Scientist: The target is a LysM domain-containing protein from Mesonia: MKSFLFNKNKGVCLFDFEQTTAESNAQAIQNMRNLLNIHKMSIHDLNLELADGILTVYGEVNCQKTKEIVILLLGNAKGIACVNDKMSLYQELTNGPANANKPSQFYEITPTDNLKKIAKRFYGDESYIDKIINANKPLLTGPTDVFSGLVIRIPN

The starting design is a 67-residue minibinder: NRFAGLNPVEFYRAYMEYQNEVRLESLKESGLSEAEQKRRDDEFMASRQIAHNEFAAEEERKERARQ

Predicted structure:
Amino acid sequence: MKSFLFNKNKGVCLFDFEQTTAESNAQAIQNMRNLLNIHKMSIHDLNLELADGILTVYGEVNCQKTKEIVILLLGNAKGIACVNDKMSLYQELTNGPANANKPSQFYEITPTDNLKKIAKRFYGDESYIDKIINANKPLLTGPTDVFSGLVIRIPN
Amino acid sequence: NRFAGLNPVEFYRAYMEYQNEVRLESLKESGLSEAEQKRRDDEFMASRQIAHNEFAAEEERKERARQ
């Protein structure tokens, strides 16, 4: 299990902060399920637990990238401070690239960031922007999608 | 709750619009010129509209198949 920190003050609000009833929680969880559905994320036996800005995610996914994208899609919702990852891979890659199952670093974008600066920081070369964009689809769809407070994954 | 009672296509549109509002608020805080903010907004909306249109078309295909 691993925990990922997010900026609770940024993002789309998927639940009602003014009402903390069991009904409001159920609506938030359904909205999170709908969010994954519109982005066509495939997760078997998905279960979500939400309490005090901490989201715990259970389920089975087919690869590490899918697991991380699910975390990012849900964690960047407003009011989420932390995502606890309790998902598992139902098939490990044993004959793929050496880093296929290796976890990526997560990075919170700052006001002075752009993708060129981030690419240079992590890869030493500004030309790696497309690598970052592709690793974060469908959270990112183009180079201008980043903004301060958004958490993204930095691919290996 | 902006998302109450929405079907999948309606949910996607509401999410995209809300996401854009969040992004615009962050751009206003960035110190970028109004012209640069507008240019970035136009690019964001264009890319999201393409993704939305693809999702909506797929949902229509699913609905026709059920009939």

How does it sit?

Colleague: All structures and binding outcomes here are computed rather than measured. The binder's loop residue F3, with F11, Y12 and Y15 on helix 1, covers a largely hydrophobic patch around target V12, L14, L35 and I38. On helix 2, F44, S47 and R48 meet a more polar stretch around target T141 and D145.

Scientist: Binder Y12 rests on target I38, and E58 on helix 2 grazes target K40. What would you anticipate from Y12F/E58S?

Colleague: Essentially no change in predicted binding. F12 keeps the I38 contact, so the hydroxyl seems dispensable. Target K40 gains a hydrogen bond from S58 and contact with binder F55, without evident benefit.

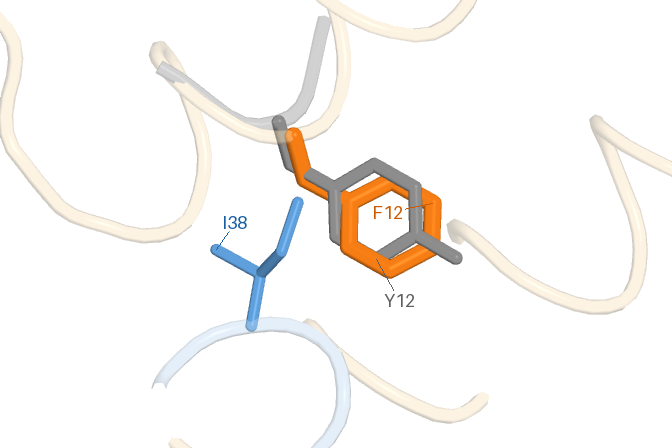
Y12F beside target I38, with the old side chain gray, the new one orange and target residues blue. These views use one predicted model apiece and draw its polar contacts as dashes; only those that persist from model to model count as bonds in the text.

Scientist: Binder P8, on helix 1, skims target N37 and I38. Is P8S affinity-enhancing, affinity-reducing or neutral?

Colleague: Neutral, by prediction. Serine stays just as peripheral, probably leaving little to gain or lose.

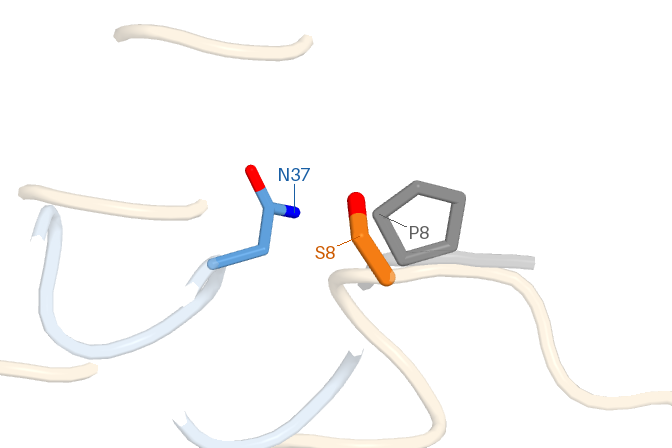
P8S beside target N37.

Scientist: In the binder's loop, N1 brushes target Q27 and N31, while F3 lies against V12, L14 and N31. True or false: N1Q/F3S costs binding.

Colleague: True, and the predicted loss is large. The mutant cannot be placed reliably. Losing the ring's hydrophobic cover is a plausible cause, though N1Q could contribute.

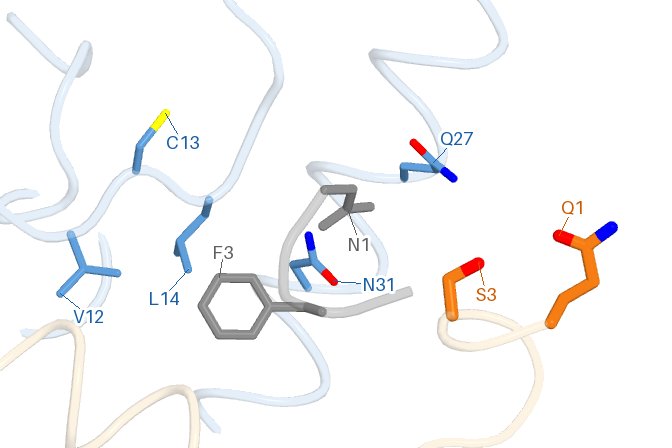
N1Q/F3S laid onto the parent's pose, with target V12, C13, L14, Q27 and N31.

Scientist: Back to binder E58, at the edge of target K40. After E58D, is binding more or less avid?

Colleague: Apparently neither, as modelled. D58 contacts K40 and forms a salt bridge, but pairing those charges may barely repay the cost of shedding water.

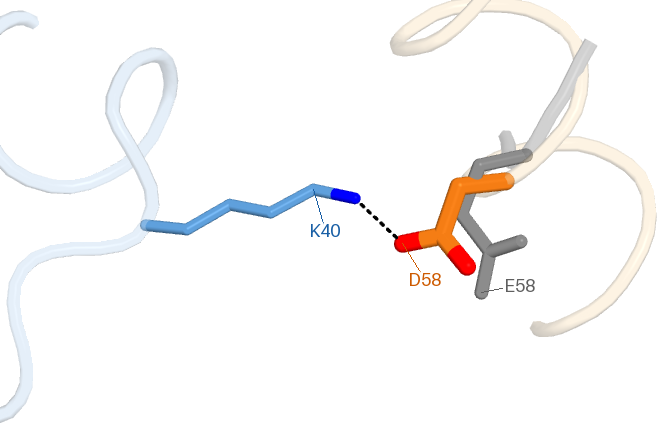
E58D beside target K40.

Scientist: Binder Y15 touches target V12, L35, I38 and H39. Choose a label for Y15F: beneficial, detrimental or neutral.

Colleague: Neutral for computed binding. F15 keeps V12 and L35, and binder N1 settles against target Q27. The ring seems sufficient without its hydroxyl.

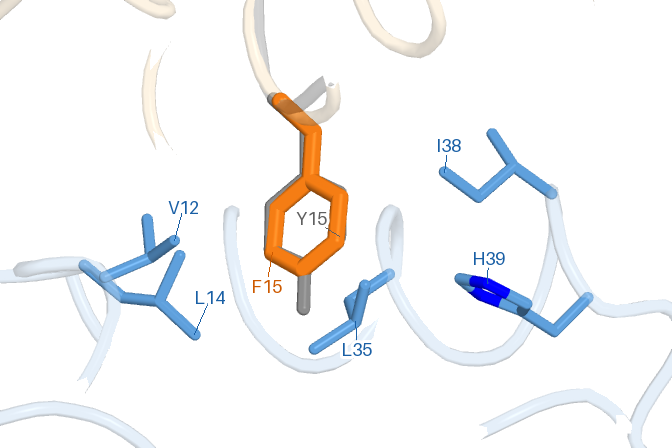
Y15F among target V12, L14, L35, I38 and H39.

Scientist: F3S/E29S replaces the binder's ring on target V12, L14 and N31, and its helix 1 salt bridge to target K10. Does it at least match the parent sequence?

Colleague: No, it is predicted to fall far short, with no dependable binding geometry. Both mutants carrying F3S fare badly, which implicates the ring without isolating it.

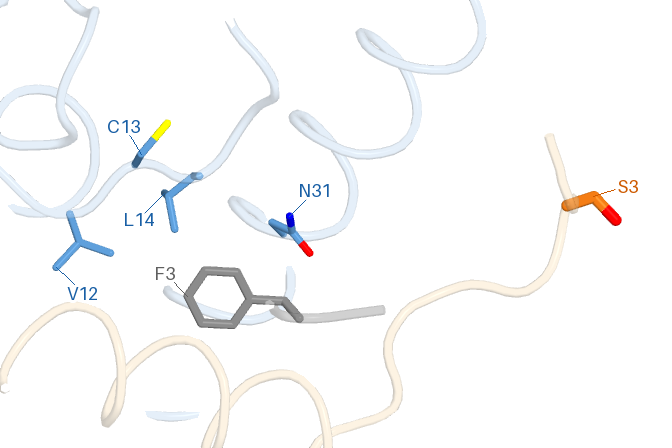
F3S laid onto the parent's pose, with target V12, C13, L14 and N31.

Scientist: Binder F11 nestles among target N31, N34, L35 and I38, and E29 pairs with target K10. What do you expect from F11L/E29G?

Colleague: A steep decline in predicted binding, with the placement left uncertain. Leucine may fill the ring's space poorly, while glycine removes a charge and may loosen helix 1. I can't separate those effects.

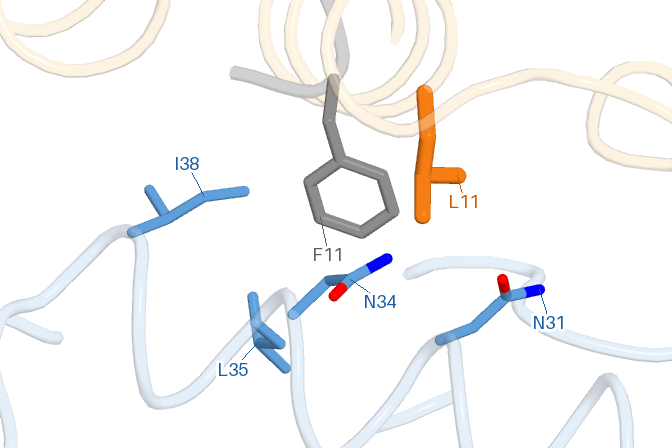
F11L among target N31, N34, L35 and I38.

Scientist: Binder V22, on helix 1, sits against target G11, V12 and F147. How would you classify V22T?

Colleague: Affinity-reducing, in the prediction, and no trustworthy pose emerges. Threonine is about valine's size, so the likely problem is a hydroxyl in a nonpolar contact.

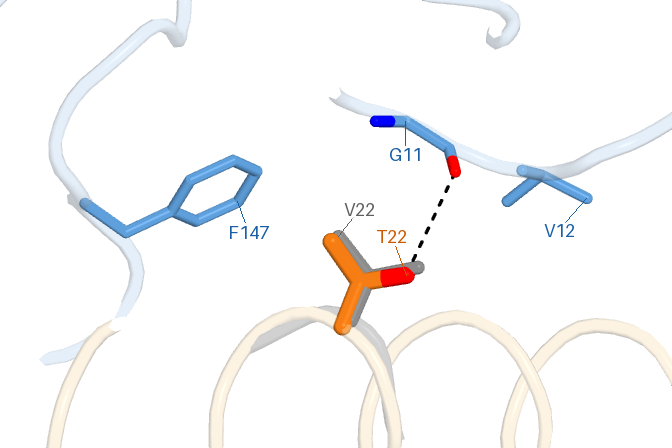
V22T beside target G11, V12 and F147.

Scientist: True or false: F11S alone, replacing the binder ring against target N31, N34, L35 and I38, costs binding.

Colleague: True, computed binding drops sharply, and the binder finds no convincing position. Serine is presumably too small and polar to cover this face of the target helix.

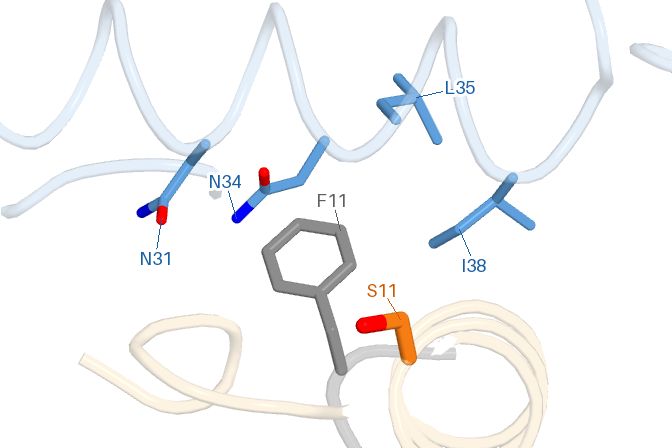
F11S among target N31, N34, L35 and I38.

Scientist: Y15D/E29Q changes the binder's ring on target V12, L35, I38 and H39, plus its partner for target K10. More avid or less?

Colleague: Far less, the prediction suggests, with no pose firm enough to read. A carboxylate facing hydrophobic residues is probably costly, though losing the salt bridge may also matter.

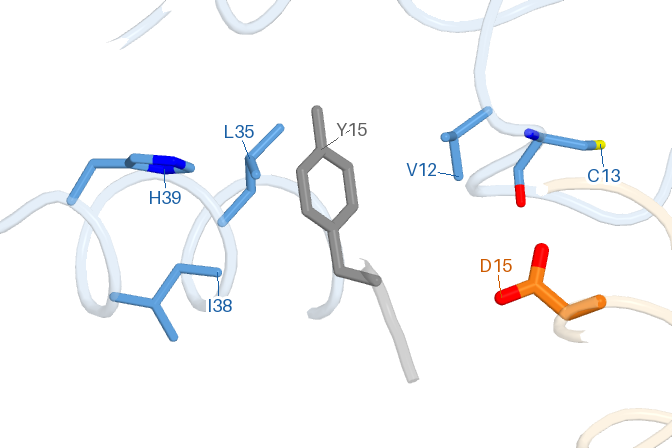
Y15D laid onto the parent's pose, with target V12, C13, L35, I38 and H39.

Scientist: So the parent sequence is still the starting design. Its Y18, on helix 1, leans on target V12 and C13, and S47 hydrogen-bonds to target T141. Is Y18A/S47R beneficial, detrimental or neutral?

Colleague: Beneficial for predicted binding, and it becomes the parent sequence. R47 lies along target T141 and G142, hydrogen-bonds to T144 and forms a salt bridge with D145. A18 hardly reaches target V12, and binder F3 loses its contact there. Arginine's reach plausibly explains the gain, but neither mutation is tested alone.

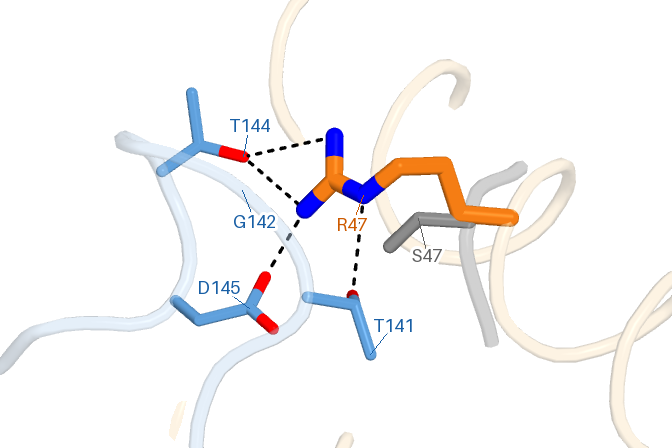
S47R beside target T141, G142, T144 and D145.

Scientist: Binder R48 hydrogen-bonds to the backbone of target L139 and pairs with D145. I need something at least as good as this parent sequence. Does R48K qualify?

Colleague: Yes, it matches it in predicted binding, though it isn't carried forward. K48 keeps the salt bridge and hydrogen-bonds to target T141 instead, while binder Q19 leaves target V12. It looks like an even trade.

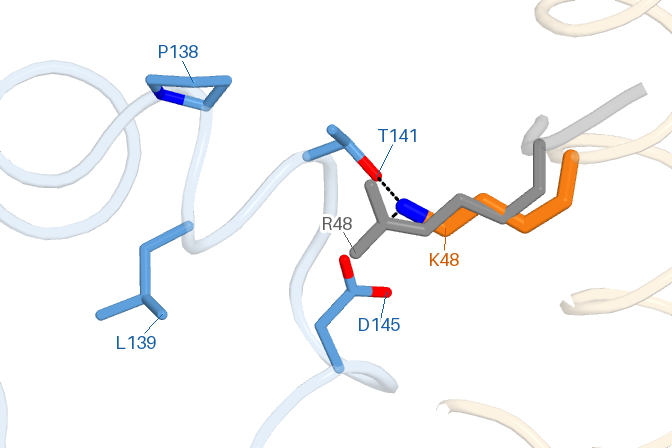
R48K beside target P138, L139, T141 and D145.

Scientist: On binder helix 1, Y12 contacts target I38, and R23 hydrogen-bonds to the backbone of target T144. What would you anticipate for Y12I/R23T?

Colleague: A decline in modelled binding. I12 still reaches I38, but T23 has no stable partner. Binder F44 replaces R40 against target T144, R48 loses its bond to target L139, and binder K62 nears the similarly charged target K40. Threonine may be too short, though Y12I could share the blame.

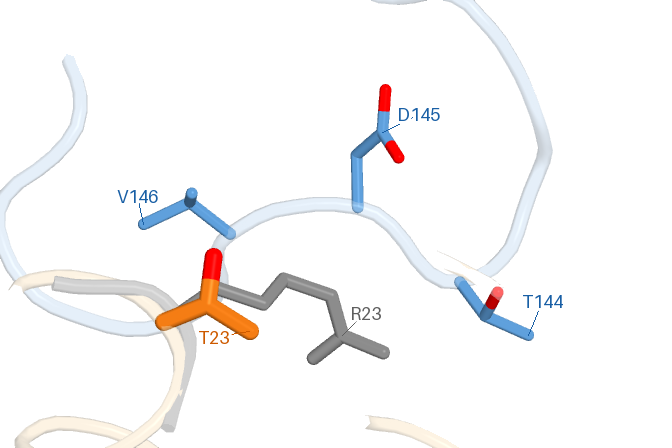
R23T beside target T144, D145 and V146.

Scientist: Binder F11 touches target N31, N34, L35 and I38, and Y15 now touches target V12, L14, L35 and I38. Classify F11W/Y15F.

Colleague: Neutral for computed affinity, so the parent sequence stays. Both rings keep those contacts, and W11 adds a hydrogen bond to N31. Binder R48 switches its hydrogen bond from target L139 to T141. There seems to be room for a larger aromatic.

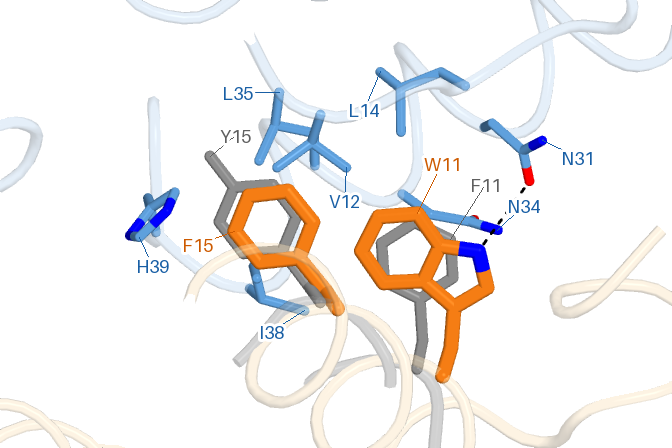
F11W/Y15F among target V12, L14, N31, N34, L35, I38 and H39.

Scientist: Binder F55 reaches from helix 2 to target I38. True or false: F55M costs some binding.

Colleague: True, as predicted. M55 still touches I38, so the contacts don't explain the loss. A rigid ring may fit better than a flexible chain.

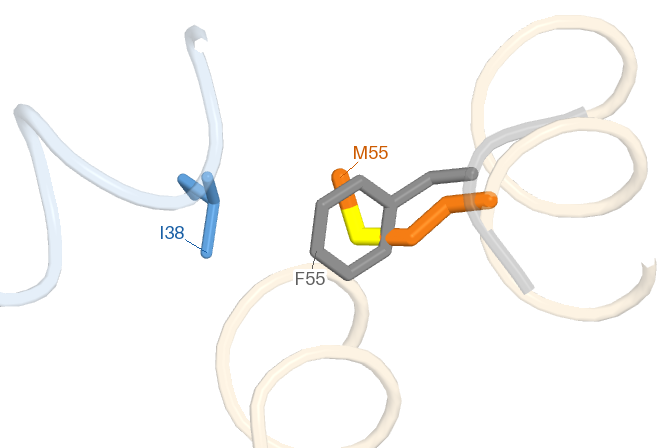
F55M beside target I38.

Scientist: Binder N1 now rests on target Q27, and R40, on helix 2, against target T144. Does N1T/R40Q bind more or less avidly?

Colleague: More avidly, by computation, and it becomes the parent sequence. T1 makes no lasting contact, Q40 stays on T144, and binder R48 loses its bond to the target L139 backbone. None of that explains the gain. Perhaps there is less positive charge crowding helix 2, but either mutation could be responsible.

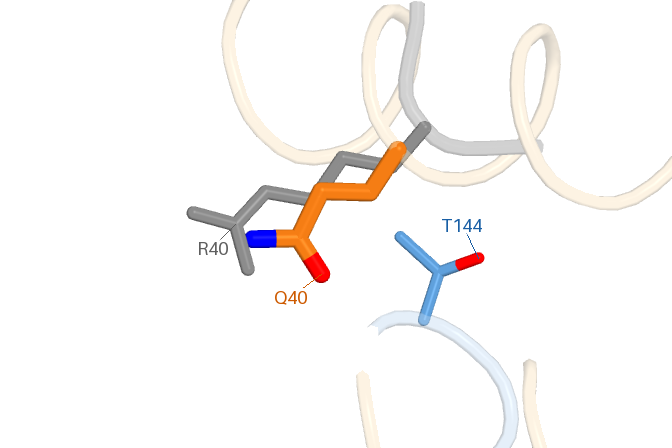
R40Q beside target T144.

Scientist: Binder E43, also on helix 2, touches target T144. Which label fits E43R: beneficial, detrimental or neutral?

Colleague: Detrimental to predicted binding. R43 holds no steady contact with the target. It may be repelled by binder R47, a helical turn away.

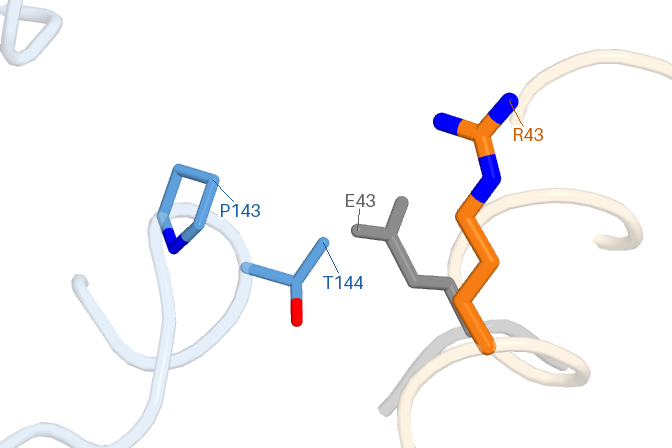
E43R beside target P143 and T144.

Scientist: Binder loop residue A4 grazes target Q27, and F11 sits on target N31, N34, L35 and I38. Is A4L/F11Y at least as good as the parent sequence?

Colleague: No, predicted binding falls well short. L4 remains marginal, and Y11 keeps the ring contacts while hydrogen-bonding to the N31 backbone. Binder S26 loses its bond to the target S148 backbone. These shifts hardly explain so large a drop. The hydroxyl may be costly to bury, or leucine may disturb the loop.

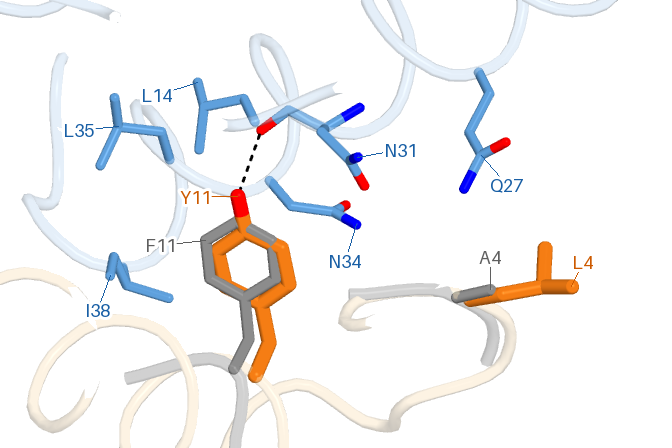
A4L/F11Y among target L14, Q27, N31, N34, L35 and I38.

Scientist: In the parent sequence carrying N1T/R40Q, R48 touches target T141 and pairs with D145. What would you expect from R48K here?

Colleague: A large improvement in predicted binding, and the mutation is kept. K48 retains the salt bridge and hydrogen-bonds to T141, while binder E43 gains a hydrogen bond to target T144. The same mutation is neutral without N1T/R40Q. One possible reason is that arginine here has already lost its bond to target L139, so lysine gives up less.

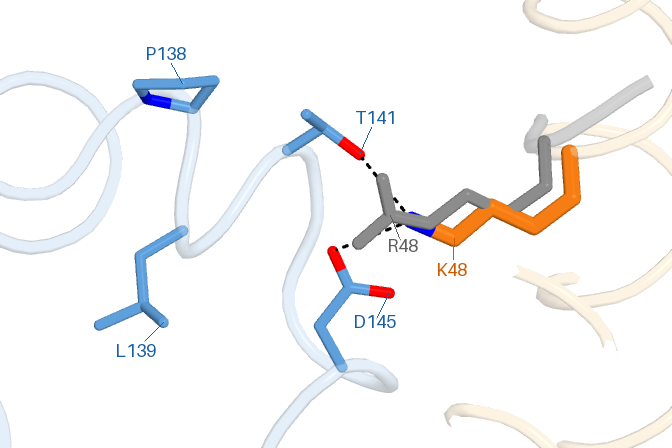
R48K beside target P138, L139, T141 and D145.

Scientist: Which design ranks best overall?

Colleague: The N1T/Y18A/R40Q/S47R/R48K mutant, which has a confidently modelled interface and is predicted to bind far better than the start: TRFAGLNPVEFYRAYMEAQNEVRLESLKESGLSEAEQKRQDDEFMARKQIAHNEFAAEEERKERARQ

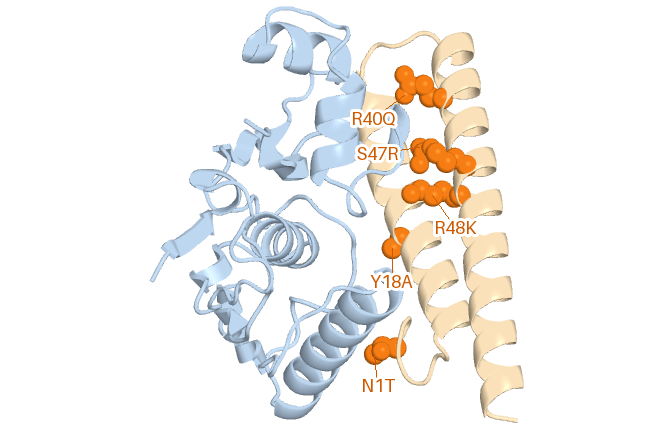
The whole final complex, with the target pale blue, the binder pale orange and side chains that differ from the start as orange spheres.

Scientist: What does this target want from a binder?

Colleague: The predictions favor aromatic cover from binder F3, F11, Y15 and F55 over the patch around target V12, L14, L35 and I38, with nonpolar V22 against target F147. Phenylalanine is tolerated at binder position 15, as is tryptophan at 11 alongside it. On helix 2, they favor R47 and K48 engaging target T141 and D145, with Q40 and E43 beside target T144. The changes tried at binder positions 8 and 58 matter little.

They disfavor serine at binder position 11, threonine at 22, methionine at 55 and arginine at 43. Paired mutations also counsel caution with serine at 3, leucine or tyrosine at 11, aspartate at 15 and shortening R23. Positive charge seems most useful where it can reach target D145, and the best side chain there depends on the rest of the binder.